# Designing a nanobody against an NlpC/P60 protein

The target is an NlpC/P60 domain-containing protein from Thioalkalivibrio: MSPTPEAGLERSEVVLTALGHLDTPYQYGGTDATGLDCSALVQRAYREAGRAVPRTTRDQARAATRREGPPTPGDVVFFAINGNQIDHVGVYVGDGRFVHAPSARGQVRIEHLDNPYWAPRTRFAGHFFN

Starting nanobody, numbered sequentially along the chain: QVQLQESGGGLVQAGGSLRLSCAASGRTDGIKFMAWFRQTPGKEREFVAAIFFRSGFILYADSVKGRLTISRGNAKNTVSLQMNVLKPDDTAVYYCAANALEAGKREPYWGQGTQVTVSS

A model of the two together, with the target as the first chain:
């Protein structure tokens, strides 16, 4: 049985919001369109879909419902960049791509999960629609 | 405010083609990208494709890659969805969506939808 129309609309809102933030400058601790960090981007995208999610990447990883298998648009993808602990997150938007606010100097951008840098650092995908 | 008007839906036999169009009107200066979504009865609305106006970047859902093509229309602030080799599973209401660039604030805009029915 498929989710209700509201559930599908929520995923659509997450995708639209994440894509809408492309080119927003990265800012450590930032929470709005003048500057965002990785977990704030996720929090913002889900808030526009009516879902409250934790502020920090670690709390998001702990609270997320894990997805088995390939992500679906609107899911979030968690990464471990610096060692074994999850310290980065982005929004999956389809076609193997995710939107994220990288901690390195830059801006919200779209990357491919098969990228040689991101693929080995990917840990799991999940969502907050429960 | 942005208004979106879809057109081009209809009834088509499996294997056939349709071309959907969406025109944006109103305060269109801030539109960053336009997108197509679709929804079948009893299922969630799903992303189909998006095209970004400045960069030309195009994104497709995995399920439609190779059969559906999004492009800019000839008219300003118009996008098209060329739909080829249609299957009964493509039967859905197709919605146009747009998102405007805003500092600190975002508002998605939705069209009313156009029905596509693919008969066997």
């Amino acid at each position: 049985m498929s989710p209700t129309p509201e559930a599908g609309l929520e995923r659509s809102e997450v995708v639209l919001t994440a894509l809408g933030h492309l080119d927003t400058p990265y800012q450590y601790g930032g929470t709005d369109a003048t500057g965002l960090d990785c977990s704030a981007l996720v929090q913002r995208a889900y808030r526009e879909a009516g879902r409250a999610v934790p502020r920090t990447t670690r709390d998001q990883a702990r609270a997320a419902t894990r997805r088995e298998g390939p992500p679906t648009p609107g899911d979030v993808v968690f990464f471990a960049i610096n060692g074994n602990q999850i310290d980065h997150v982005g929004v999956y938007v389809g076609d193997g791509r995710f939107v994220h606010a990288p901690s390195a100097r830059g801006q919200v951008r779209i990357e491919h999960l098969d990228n040689p840098y991101w693929a080995p650092r990917t840990r799991f995908a999940g969502h907050f629609f429960n | 405010q942005v208004q979106l008007q879809e057109s081009g839906g209809g009834l088509v036999q499996a294997g056939g083609s349709l071309r959907l169009s969406c025109a944006a009107s109103g305060r269109t200066d801030g539109i960053k990208f336009m997108a197509w979504f679709r929804q079948t009865p009893g299922k969630e609305r799903e992303f189909v494709a998006a095209i970004f106006f400045r960069s030309g970047f195009i994104l497709y859902a995995d399920s439609v890659k190779g059969r559906l093509t999004i492009s800019r229309g000839n008219a300003k602030n118009t996008v098209s969805l060329q739909m080829n080799v249609l299957k009964p599973d493509d039967t859905a209401v197709y919605y146009c969506a747009a998102n405007a660039l805003e500092a600190g604030k975002r508002e998605p805009y939705w069209g009313q939808g156009t029905q596509v029915t693919v008969s066997s």

All structures and effects on binding here come from computation, not measurement.

## The CDR loops near the target's Leu19 and His21

What happens when the nanobody's phenylalanine 33 goes to valine and glycine 104 to tyrosine? The variant is a poorer predicted binder than the starting design, which remains the template. In CDR1, Phe33 rests on the target's Leu16 and Leu19, whereas the shorter valine only grazes Leu16 and Gly20. Tyr104, in CDR3, finds no lasting contact. Lost hydrophobic cover is a plausible cause, though the two swaps cannot be separated.

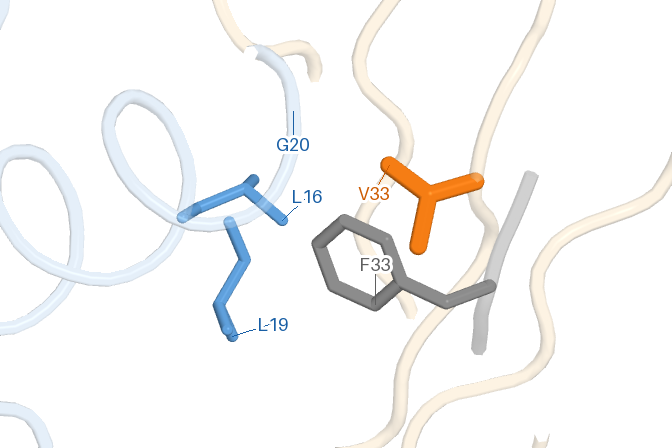
Phenylalanine 33 to valine beside Leu16, Leu19 and Gly20, with the old side chain gray, the new one orange and target residues blue. The close-ups each come from a single predicted structure, whose polar contacts are dashed; the discussion ignores those that don't recur across predictions.

And glycine 104 to tyrosine with arginine 106 to lysine? This gives a far poorer predicted binder. Arg106 in the template lies against the target's His21. Lysine keeps the charge, but the variant cannot be placed reliably on the target, so no contacts can be read and neither swap singled out.

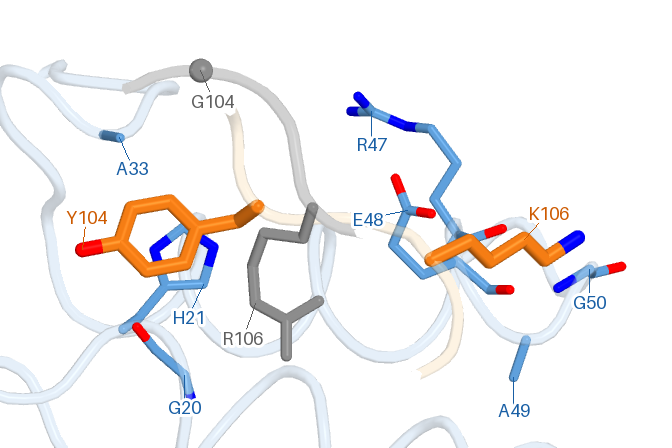
Glycine 104 to tyrosine and arginine 106 to lysine, overlaid on the template's pose near the target's His21 and Glu48.

How does phenylalanine 52 to methionine fare in CDR2? It too is a far poorer predicted binder, with no dependable pose. Phe52 covers the target's Leu19 and Leu22. Methionine is also hydrophobic, but its flexible chain may be no substitute for a broad, rigid ring.

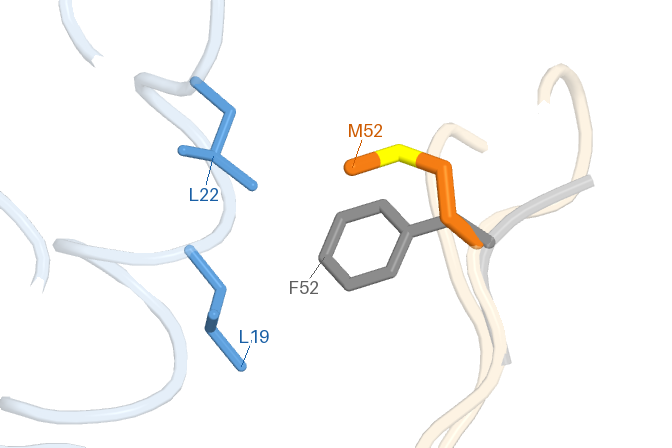
Phenylalanine 52 to methionine, overlaid on the template's pose beside the target's Leu19 and Leu22.

What of arginine 106 to asparagine with glutamate 107 to serine? The result is a far better predicted binder, and both swaps enter the template. Asn106 hydrogen-bonds to the target's His21, which arginine only leaned on. Ser107 brushes the target's Glu48, where glutamate had no steady partner. Elsewhere, the framework's Asp62 gains a salt bridge to the target's Arg97. The new bonds and the removal of an acid near Glu48 may all help.

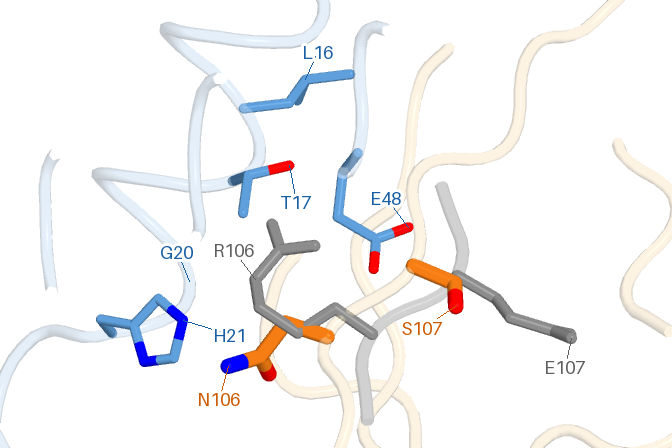
Arginine 106 to asparagine and glutamate 107 to serine near the target's His21 and Glu48.

What does phenylalanine 33 to tyrosine do? It makes a poorer predicted binder. The pose shifts, and the ring keeps the target's Leu16 but loses Leu19 and Gly20. The added hydroxyl probably fits this nonpolar patch badly. Together with the valine round, this suggests that both size and hydrophobicity matter here.

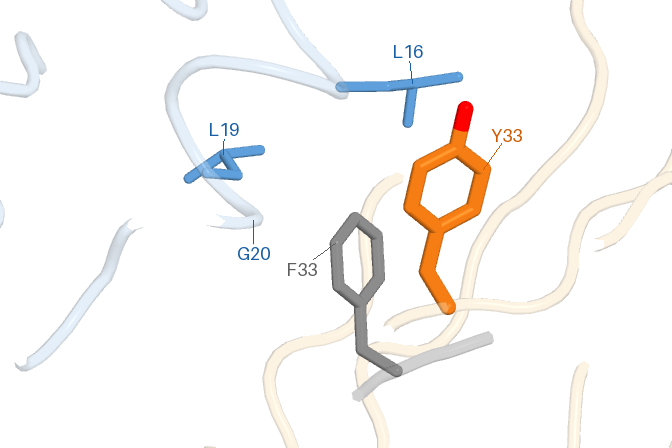
Phenylalanine 33 to tyrosine beside the target's Leu16, Leu19 and Gly20.

## CDR2 by the target's strands, and CDR3 by its helix

Next, how does leucine 59 to glutamate compare? The variant is a much poorer predicted binder. Leu59, in CDR2, sits against the target's Arg97 and Ile110. Glutamate forms a salt bridge with Arg97 and still touches Ile110, but the framework's Arg45 and Trp110 lose hydrogen bonds to the target's Ser12 and Glu13. The bridge may not repay the cost of stripping water from a charge beside a hydrophobic residue.

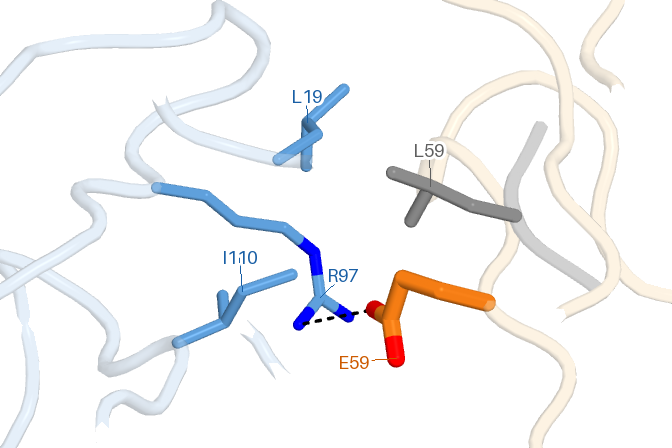
Leucine 59 to glutamate near the target's Arg97 and Ile110.

And leucine 59 to aspartate? This is also a poorer predicted binder, by a smaller margin. The shorter acid pairs with the target's Arg97 but misses Ile110, and the nanobody's Asp62 loses its own bridge to Arg97. One salt bridge seems simply to replace another, at the expense of leucine's packing.

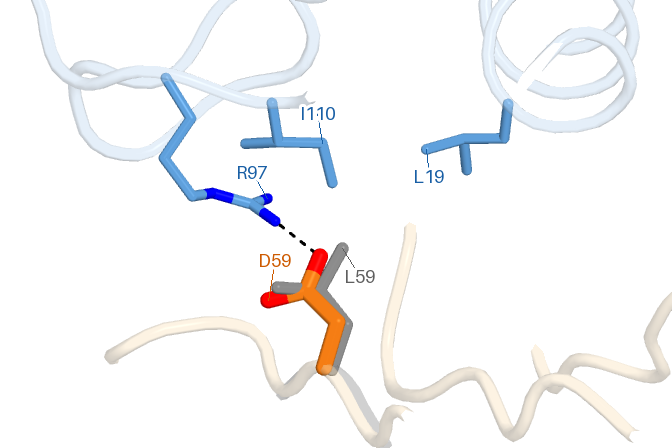
Leucine 59 to aspartate near the target's Arg97 and Ile110.

What follows from proline 108 to threonine in CDR3? A far poorer predicted binder emerges. Both residues touch the target's Glu13 and Leu16, and only the contact between the nanobody's Asn99 and the target's Gly20 disappears. That hardly explains the drop; proline's rigid backbone may help shape the loop.

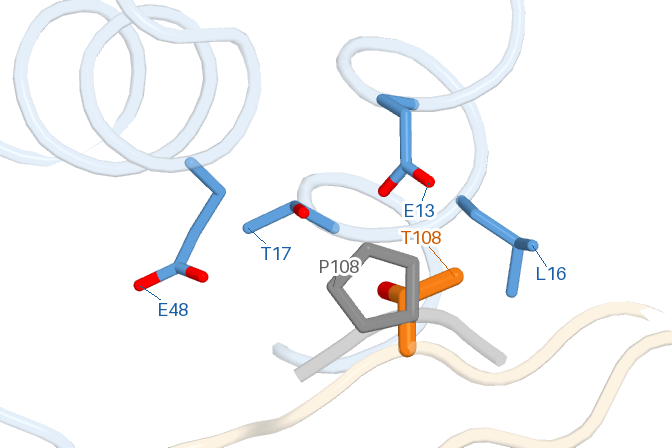
Proline 108 to threonine beside the target's Glu13 and Leu16.

How about phenylalanine 57 to leucine with leucine 59 to isoleucine? The pair yields a poorer predicted binder. Neither residue at 57 holds a steady contact. Ile59 keeps the target's Ile110 but loses Arg97, perhaps because it branches closer to the backbone than leucine does.

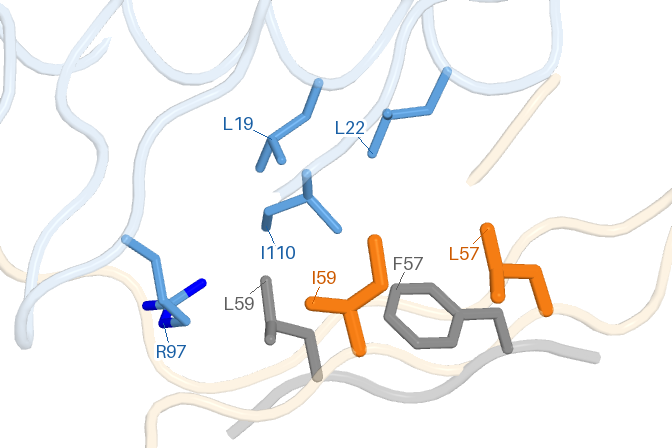
Leucine 59 to isoleucine and phenylalanine 57 to leucine near the target's Leu22, Arg97 and Ile110.

What comes of leucine 59 to phenylalanine with asparagine 99 to glycine? The design is a far poorer predicted binder. Phe59 adds the target's Leu19 and Val93 to leucine's partners. In CDR3, however, Gly99 gives up asparagine's contact with the target's Gly20, and Asn106 loses its bond to His21. A loosened loop could outweigh the wider packing, although the ring itself could also be responsible.

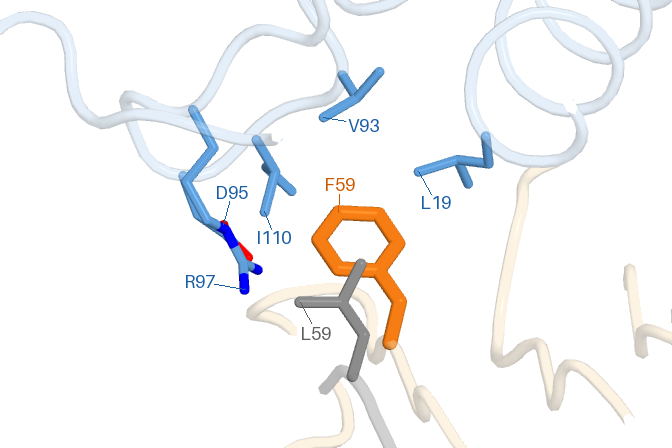
Leucine 59 to phenylalanine among the target's Leu19, Val93, Arg97 and Ile110.

## Along CDR3

What does leucine 101 to asparagine change? It leaves a much poorer predicted binder. Neither side chain has a lasting contact with the target, so the interface offers no explanation. Leucine might support the loop's own fold.

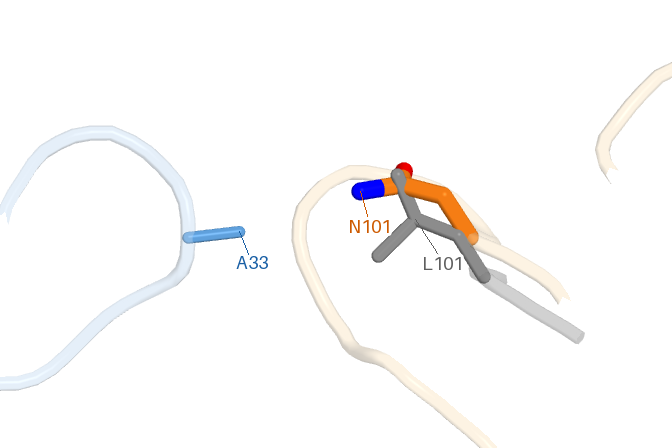
Leucine 101 to asparagine, shown with the target's Ala33.

How do alanine 98 to glycine and glycine 104 to leucine work together? They produce a poorer predicted binder. Gly98 loses alanine's faint contact with the target's Leu16, while Leu104 skims Arg47 and Glu48 instead of Arg44. The pose moves, taking the nanobody's Phe33 off the target's Leu19 and Gly20. Either swap could alter the loop's preferred shape.

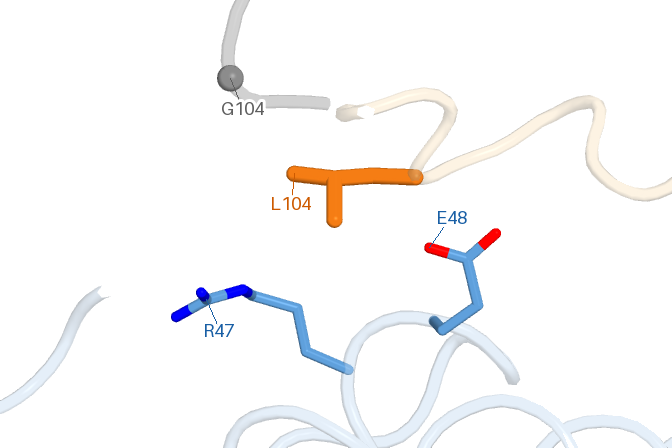
Glycine 104 to leucine near the target's Arg47 and Glu48, with the template overlaid on the new pose.

And serine 107 to arginine? This is a better predicted binder and becomes the template. Serine grazes the target's Glu48, but arginine has no steady contact at all. Its neighbor Asn106 instead gains packing against the target's Thr17 and Gly20 and a backbone hydrogen bond to Glu48. The benefit looks indirect, perhaps from a better seated loop or a positive charge near an acidic residue.

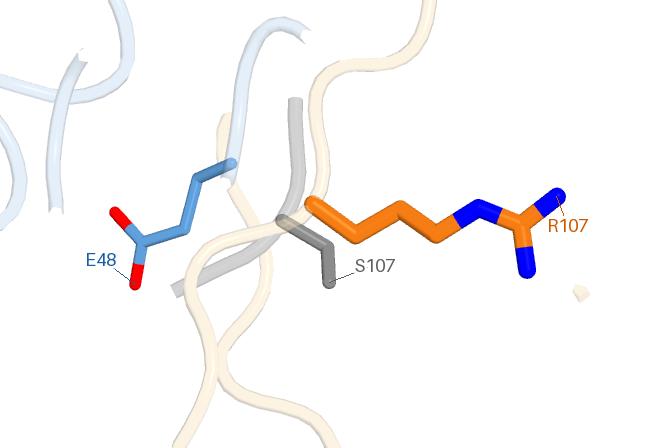
Serine 107 to arginine near the target's Glu48.

## The edge of CDR2 and the loops around the target's Leu16

What does phenylalanine 57 to leucine do alone? The variant is about as good a predicted binder, and the template keeps phenylalanine. The ring only brushes the target's Leu22 and Ile110, and leucine brushes just Leu22. This position seems peripheral, which hints that Ile59 caused the decline when the two were paired, albeit on an earlier template.

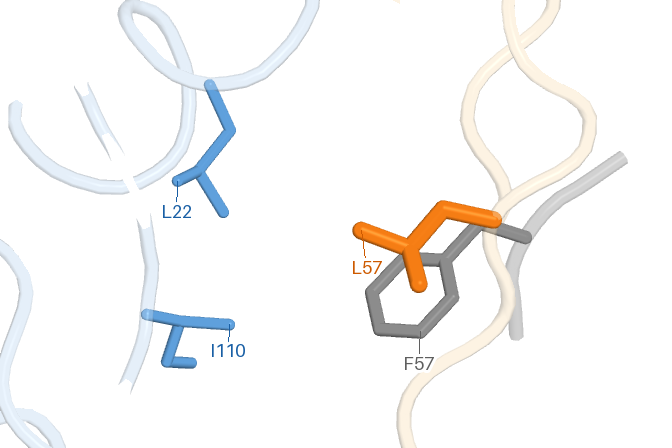
Phenylalanine 57 to leucine near the target's Leu22 and Ile110.

What about asparagine 99 to glutamine with asparagine 106 to leucine? Together they make a poorer predicted binder. The longer Gln99 trades a hydrogen bond to the backbone of the target's Leu16 for one to Thr17. Leu106 lies against the target's Gly20 and His21, but its side chain cannot reproduce asparagine's hydrogen bonds to His21 and Glu48. Losing that network is a likely cost, though both swaps may contribute.

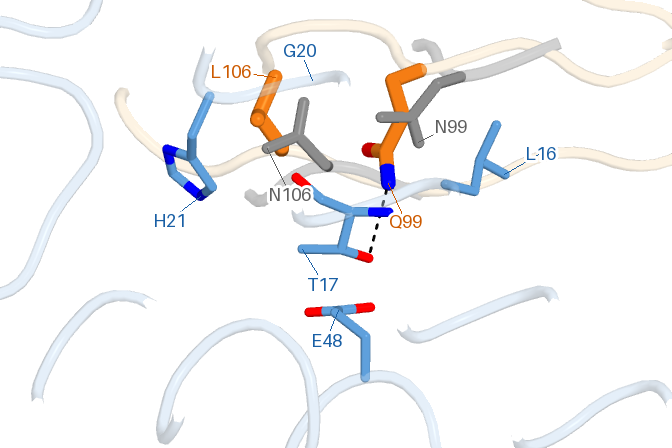
Asparagine 106 to leucine and asparagine 99 to glutamine near the target's Leu16, Thr17, His21 and Glu48.

How does alanine 35 to isoleucine fare in CDR1? It is a far poorer predicted binder. Alanine scarcely reaches the target's Leu16, while isoleucine presses on Leu16 and Leu19. Meanwhile the nanobody's Lys32, Phe33 and Phe37 lose contacts with the target's Gly20, Leu19 and Ser12, respectively. The extra bulk probably crowds its neighbors.

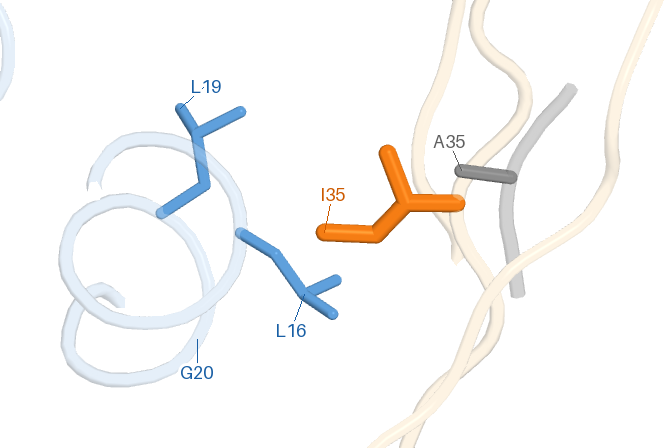
Alanine 35 to isoleucine beside the target's Leu16, Leu19 and Gly20.

## What the target wants

The best design carries arginine 106 to asparagine and, by way of serine, glutamate 107 to arginine. It is a far better predicted binder than the start, with a confidently modelled interface.

Its sequence is: QVQLQESGGGLVQAGGSLRLSCAASGRTDGIKFMAWFRQTPGKEREFVAAIFFRSGFILYADSVKGRLTISRGNAKNTVSLQMNVLKPDDTAVYYCAANALEAGKNRPYWGQGTQVTVSS

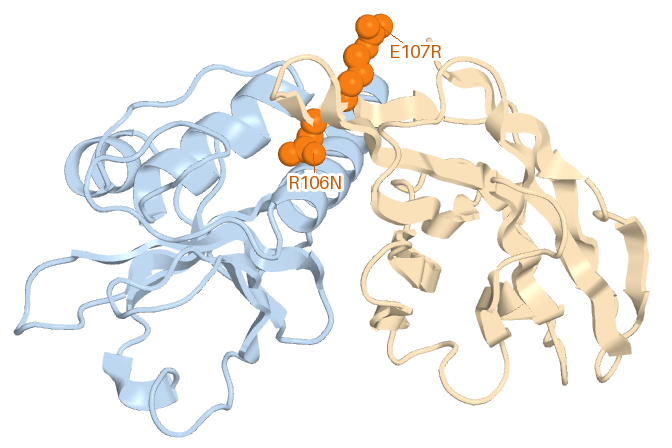
The whole final complex, with the target pale blue, the nanobody pale orange and the changed side chains as orange spheres.

The predictions favor hydrophobic cover for the target's Leu16, Leu19 and Leu22, with phenylalanine at nanobody positions 33 and 52 and a small alanine at 35. The framework's Phe37 and Trp110, never varied, also cover Leu16, while its Glu44 and Asp62 pair with the target's Arg11 and Arg97. Leucine is preferred at nanobody position 59, against the target's Arg97 and Ile110.

In CDR3, the predictions favor a compact hydrogen-bonding side chain at 106, asparagine, facing the target's His21 and Glu48, with arginine beside it at 107. They support keeping Leu101 and Pro108 and, less certainly, Asn99 and Gly104. They argue against acids at 59, a hydroxyl on the ring at 33 and bulk at 35, even where a swap brings new contacts.